The binder covers a patch of a bacterial SET domain-containing protein that centres on a short strand and the loop after it. Aromatic and aliphatic side chains line one part of this surface, and charged and polar ones another.

Target sequence: MVYSAFVSDKKQKETKKFQVKRASRGAGLGLYTIAPFKKESFVIEYIGPVITSTKADKKGGKYLFDINSRWTIDGTIRSNIARYINHSCRPNCEAKVRGKLVKIYARRNISAGEELNYDYGKEYFDEFIKPIGCKCDACIKNHAADTQ

Starting antibody Fv: VH: DVQLQESGPSLVKPSQTLSLTCSVTGDSKTRRNWSWIRKFPGNRLEYMGYVNYLGYTGYNPSLKSRISITRDTSKNQYYLDLNSVTTEDTATYYCANLSYDYWGQGTLVTVSA VL: DIVLTQSPATLSVTPGNSVSLSCRASQSISNDLHWYQQKSHESPRLLIKFASESASGIPSRFSGSGSGTDFTLSINSVETEDFGMYFCQQSKSGPETFGGGTKLEIK

Predicted starting complex, target first:
Amino acid sequence: MVYSAFVSDKKQKETKKFQVKRASRGAGLGLYTIAPFKKESFVIEYIGPVITSTKADKKGGKYLFDINSRWTIDGTIRSNIARYINHSCRPNCEAKVRGKLVKIYARRNISAGEELNYDYGKEYFDEFIKPIGCKCDACIKNHAADTQ
Amino acid sequence: DVQLQESGPSLVKPSQTLSLTCSVTGDSKTRRNWSWIRKFPGNRLEYMGYVNYLGYTGYNPSLKSRISITRDTSKNQYYLDLNSVTTEDTATYYCANLSYDYWGQGTLVTVSA
Amino acid sequence: DIVLTQSPATLSVTPGNSVSLSCRASQSISNDLHWYQQKSHESPRLLIKFASESASGIPSRFSGSGSGTDFTLSINSVETEDFGMYFCQQSKSGPETFGGGTKLEIK
């Protein structure tokens, strides 16, 4: 499949810029940058086939990024390493939908070696993160200060 | 059967925040994407915004920073906040799933002094 | 934003006759055009998606056609329950937009 070959080449280039490894503080896998990024620069794309939302419903999976009433990005493909970007309450990245593409941008200057993160939104936070406690650096520092 | 029901005030004063709740009952999909749509006097429909189950929120640029969509999954509810309303925000407000297969009955909100 | 222009604004028809409703887009939207019905005191109901694909449970007298900028909803042999508002909607780009509607009423 032509798409599979193209995706393989893109994955190789992004692996040279990024590293997937176990995040600290028990957060599972995370995405780390090898290169620095300037504020507002493009970092990485959340990639996958653009499929109809009906097809996404039948397929299922946990990395389906719905972009409007009819279209969904199927981010379950292996080359979508952006799926490893973890949540932070003080993120260094933000997601933007541009047409049928999901692109991740730097919110500030990002140094080489930093873990990439974005704010998953209040809804995700309240549902999946708040009940078990947020493990991003900002939240851990706040809890430590509160307990004194 | 999935059912959606809007609730909240029917009258809001200009400059205040319009806050609505959508309550969801019945069977629901594991991929939960929710939206708000409004219908103005004169039958014009406007997409307002959505939240997808990955937590991304997308808003109509015409609403700029006035809109916020949030949810409480433990209560099967999601919310619309629209700040700094004017009489131009008088409309029937609908909650719906993102694909527009399921709609609430709508709630008329009038903005007047 | 992509503007959808529906015509006519009002269409009077005797039950049993057939009608066609028009939706024109301000730029090409391929087949990303969908049709909804809204009867009095009801919420909208999806009829047609992707210009010509019937939604689940929709009577066969409803059909859609067109691509690019010009789209048509056809109702073959209008029934009394068909009276109400009809809206088109695009999912191609930018904020999703709806047309201004066509009111289908009894003649």

Every structure and effect described here comes from structure prediction, with no binding measured. Binder residues are marked VH or VL, and unmarked residues belong to the target. Numbering is sequential along each chain.

Round 1 combines VH p.Leu54Met with VH p.Tyr100Lys, and predicted affinity rises. In CDR-H2, VH Leu54 touches only Phe65, whereas methionine also reaches Tyr46, Tyr63, Leu64 and Tyr120. In CDR-H3, VH Tyr100 rests on Ser69, while lysine only grazes Asp57. A flexible methionine fitting among aromatic rings is a plausible cause, but neither swap is tested alone. Both enter the working design.

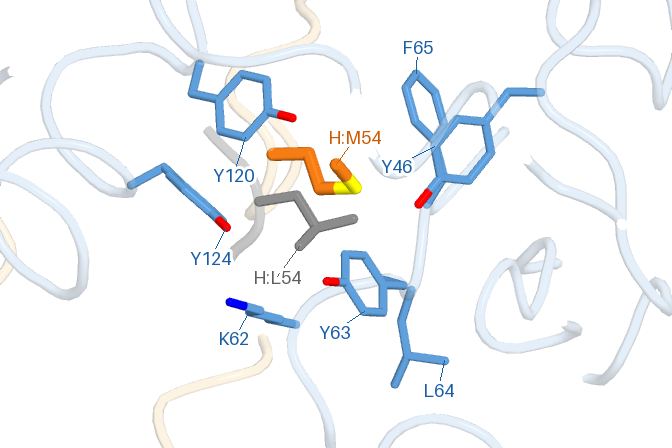
VH p.Leu54Met, with the old side chain gray, the new one orange, and target residues including Tyr46, Phe65 and Tyr120 blue. Dashes in these pictures mark polar contacts in a single prediction; the text counts only contacts that most of the models share.

Round 2, VH p.Asn33Asp with VH p.Tyr56Gln, gives a far poorer predicted binder. VH Asn33 lies against Asp66 and hydrogen-bonds to the Asn68 backbone, while VH Tyr56 covers Phe65, Ala95, Lys96 and Val97. The variant cannot be placed reliably, so repulsion from Asp66 and lost aromatic packing are only possible explanations.

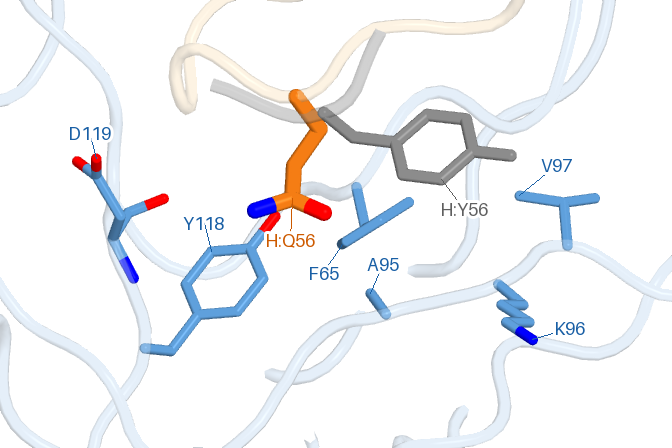
VH p.Tyr56Gln, overlaid on the earlier pose near Phe65, Ala95 and Val97.

In round 3, VH p.Tyr50His makes predicted affinity fall sharply. This CDR-H2 tyrosine hydrogen-bonds to the Ile67 backbone and leans on Asn68, but histidine hardly reaches either. VH Asn33 also loses its packing against Asp66. A smaller, polar ring may be a poor partner for Asn68.

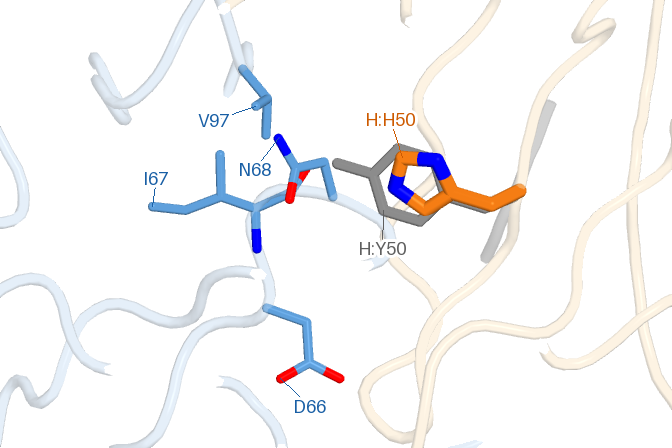
VH p.Tyr50His beside Ile67 and Asn68.

Round 4 tries VL p.Ser91Ile, a much poorer predicted binder. The CDR-L3 serine sits against Arg70 and bonds to Asn68 through its own backbone. No dependable pose emerges with isoleucine, perhaps because a branched, hydrophobic side chain crowds this polar loop.

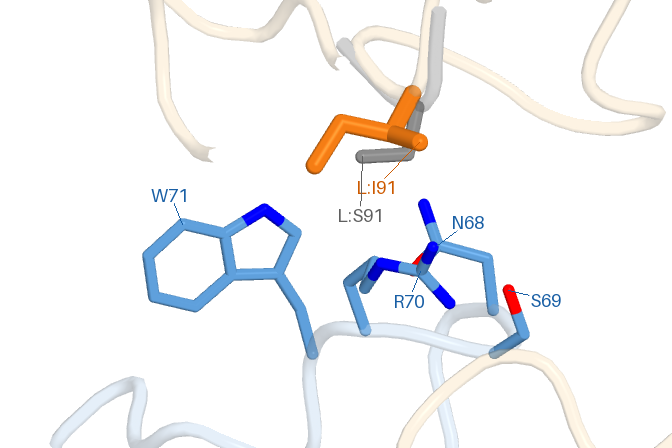
VL p.Ser91Ile beside Asn68, Ser69 and Arg70.

With VH p.Leu98Gly in round 5, predicted affinity falls steeply. The leucine contacts Ser69, and its backbone hydrogen-bonds to Arg70. The variant's placement is uncertain, but glycine removes the packing side chain and may leave CDR-H3 too flexible to hold that bond.

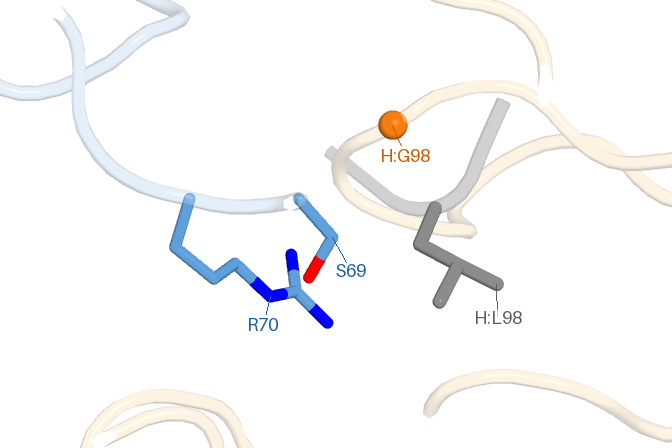
VH p.Leu98Gly, overlaid on the earlier pose near Ser69 and Arg70.

Round 6 pairs VH p.Tyr56Phe with VL p.Asp32Arg and yields a far poorer predicted binder. VH Tyr56 hydrogen-bonds to the Val97 backbone, and VL Asp32 in CDR-L1 bonds to Trp71 and forms a salt bridge with Lys100. Phenylalanine lacks the hydroxyl, and arginine would bring positive charge toward Lys100. Either could matter, and there is no trustworthy pose to inspect.

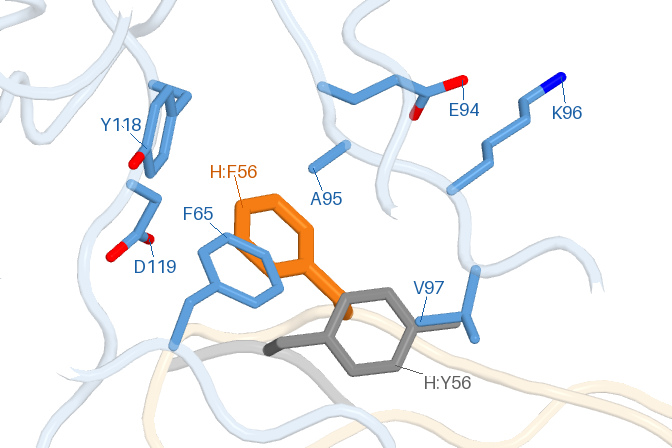
VH p.Tyr56Phe near Phe65, Lys96 and Val97.

Round 7 brings VH p.Thr30Tyr and VH p.Tyr50Leu, and the result is a better predicted binder. At VH position 30 in CDR-H1, old and new residues alike only brush Glu123. VH Leu50 keeps the packing against Asn68 without the bond to Ile67, suggesting that the packing matters more. VH Asn33 moves its hydrogen bond from the Asn68 backbone to Asp66, and VH Tyr56 loses its bond to Val97. These contacts do not clearly explain the gain. Both swaps are kept.

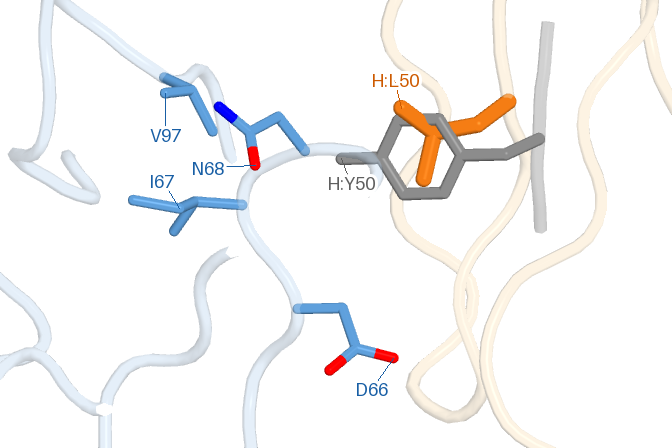
VH p.Tyr50Leu beside Asp66, Ile67 and Asn68.

In round 8, VH p.Tyr53Met raises predicted affinity. In the working design, this CDR-H2 tyrosine lies against Glu123, Tyr124 and Phe128 and hydrogen-bonds to Glu127. Methionine instead settles against Lys62 and Tyr124, where a flexible, nonpolar chain may fit more easily than a rigid ring. The swap is carried forward.

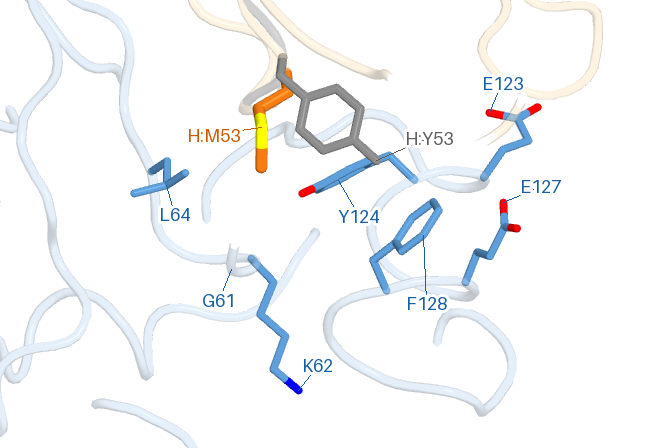
VH p.Tyr53Met among Lys62, Tyr124, Glu127 and Phe128.

Round 9 makes VH p.Asn52Gly and VH p.Tyr56Ala, and predicted affinity falls a long way. VH Asn52 presses on Asp66 and bonds to its backbone, whereas glycine scarcely meets it. VH Ala56 retains Phe65 and Ala95 but loses Lys96, Val97 and a backbone bond to Tyr118. The pose shifts, and VH Arg32 loses its salt bridges to Asp57 and Asp66. Trimming both side chains probably leaves CDR-H2 poorly anchored.

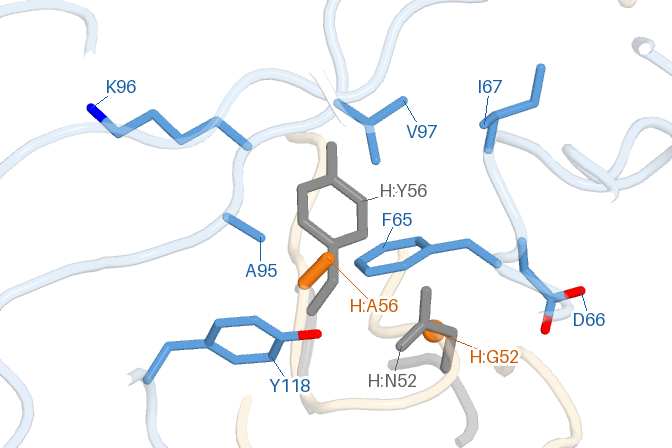
VH p.Asn52Gly and VH p.Tyr56Ala near Phe65, Asp66 and Val97.

Round 10, VH p.Leu50Pro with VH p.Leu98Met, produces a much poorer predicted binder. Methionine preserves the contacts of VH Leu98 with Ser69 and Arg70. Proline loses Asn68, and VH Asn33 and VH Asn52 both lose their bonds to Asp66. Proline may distort the start of CDR-H2, although the effects of the two swaps cannot be separated.

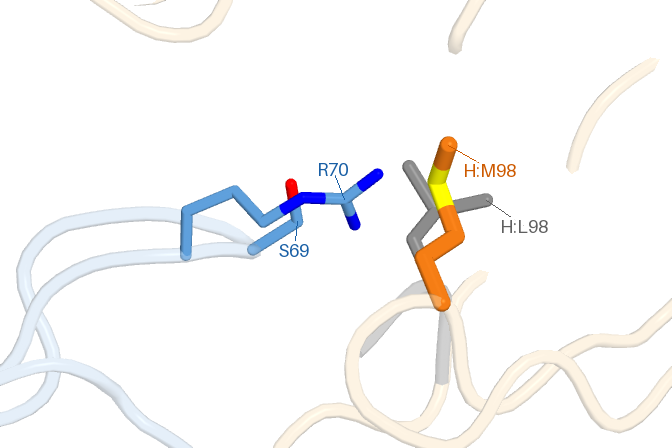
VH p.Leu98Met beside Ser69 and Arg70.

Round 11 tests VH p.Met54Trp, and predicted affinity falls heavily. The methionine nestles among Tyr46, Phe65 and Tyr120. Tryptophan keeps the latter two and packs against Leu64 and Tyr118, but loses Tyr46. The backbone bonds from VH positions 54 and 56 to Tyr118 disappear, as does the bond from framework VH Arg71 to the Tyr120 backbone. The bulky ring seems to fit only at its neighbours' expense.

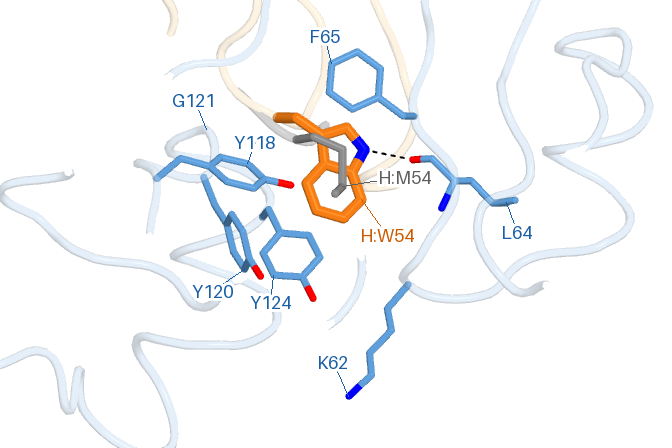
VH p.Met54Trp among Leu64, Phe65, Tyr118 and Tyr120.

In round 12, VH p.Leu50Phe and VL p.Asp32Lys make a far poorer predicted binder. Phenylalanine keeps Asn68 and adds Ile67, while VH Asn33 loses its bond to Asp66. VL Lys32 still touches Trp71, but without the aspartate's hydrogen bond or its salt bridge to Lys100. As in round 6, charge reversal is a likely contributor but is not isolated.

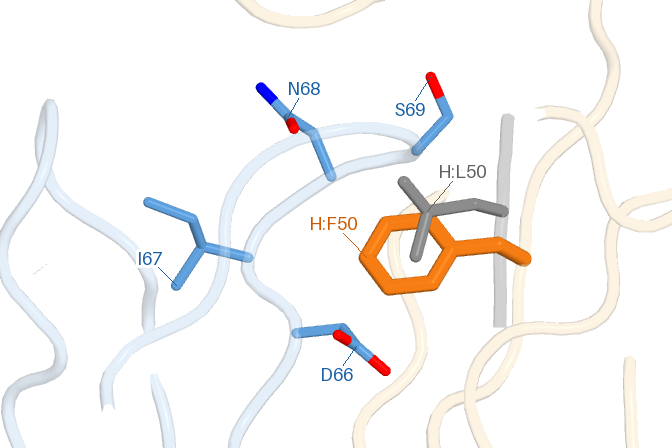
VH p.Leu50Phe beside Ile67 and Asn68.

Round 13 couples VH p.Tyr30Gln with VH p.Arg32Asn, and predicted affinity stays about level. VH Tyr30 by now hydrogen-bonds to Asp57, while VH Arg32 bridges Asp57 and Asp66 and bonds to Thr72. Glutamine makes no lasting contact, and asparagine only skims Asp66. However, VH Arg31 gains a salt bridge to Asp57 and contacts with Ser53 and Leu64, which may compensate. The working design is unchanged.

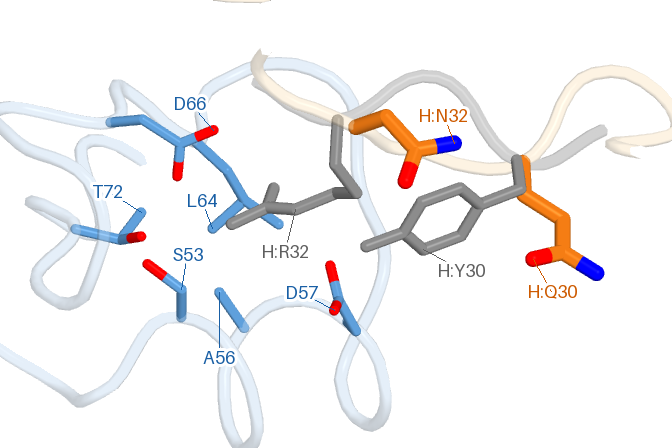
VH p.Tyr30Gln and VH p.Arg32Asn near Asp57, Asp66 and Thr72.

Round 14 joins VH p.Asn52Ile to VL p.His34Glu, and predicted affinity falls sharply. In CDR-L1, glutamate replaces the histidine's hydrogen bond to Arg70 with a salt bridge. Isoleucine cannot reproduce the asparagine's bond to the Asp66 backbone, and VH Asn33 also leaves Asp66. Losing this polar network may outweigh the new charge pair, though either swap could be responsible.

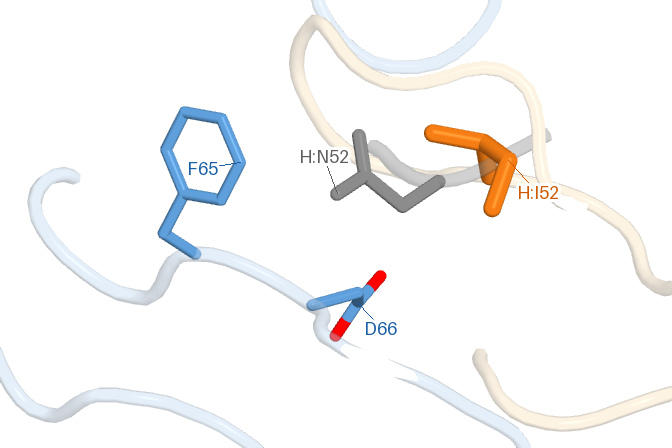
VH p.Asn52Ile beside Phe65 and Asp66.

The best design overall is the one from round 8, a far better predicted binder than the start. It carries VH p.Thr30Tyr, VH p.Tyr50Leu, VH p.Tyr53Met, VH p.Leu54Met and VH p.Tyr100Lys, and its interface is modelled with confidence.

Its sequence: VH: DVQLQESGPSLVKPSQTLSLTCSVTGDSKYRRNWSWIRKFPGNRLEYMGLVNMMGYTGYNPSLKSRISITRDTSKNQYYLDLNSVTTEDTATYYCANLSKDYWGQGTLVTVSA VL: DIVLTQSPATLSVTPGNSVSLSCRASQSISNDLHWYQQKSHESPRLLIKFASESASGIPSRFSGSGSGTDFTLSINSVETEDFGMYFCQQSKSGPETFGGGTKLEIK

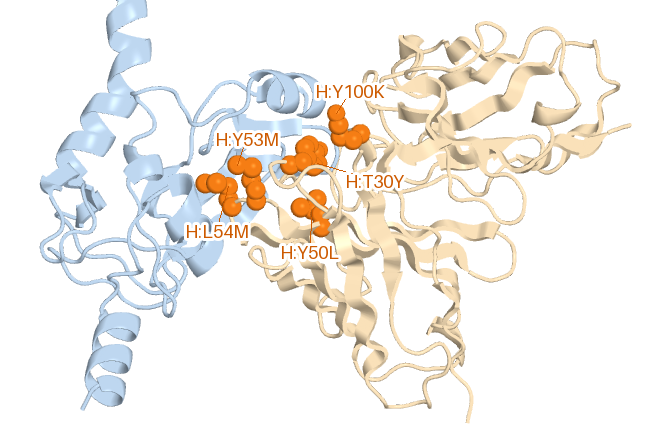
The whole final complex, with the target pale blue, the binder pale orange and side chains that differ from the start as orange spheres.

Against this target, the predictions favor flexible, nonpolar side chains in CDR-H2: VH Met53 against Lys62 and Tyr124, VH Met54 among Tyr46, Phe65 and Tyr120, and VH Leu50 on Asn68. Only the first is supported by a gain from a single swap. They also favor keeping the VH Tyr56 ring over Phe65 and Val97, and the neutral hydrogen-bonding residues VH Asn33 and VH Asn52 at Asp66. The target's loop from Asn68 to Arg70 appears to need a small residue at VL position 91 and a packing side chain at VH position 98, with acidic VL Asp32 facing Trp71 and Lys100 nearby. VH positions 30 and 32 look more tolerant, perhaps as long as an arginine can reach Asp57.

The predictions argue directly against VH His50, VH Trp54, VH Gly98 and VL Ile91. On the weaker evidence of paired swaps, they also discourage positive charge at VL position 32, proline at VH position 50, and replacing VH Asn33, VH Asn52 or VH Tyr56.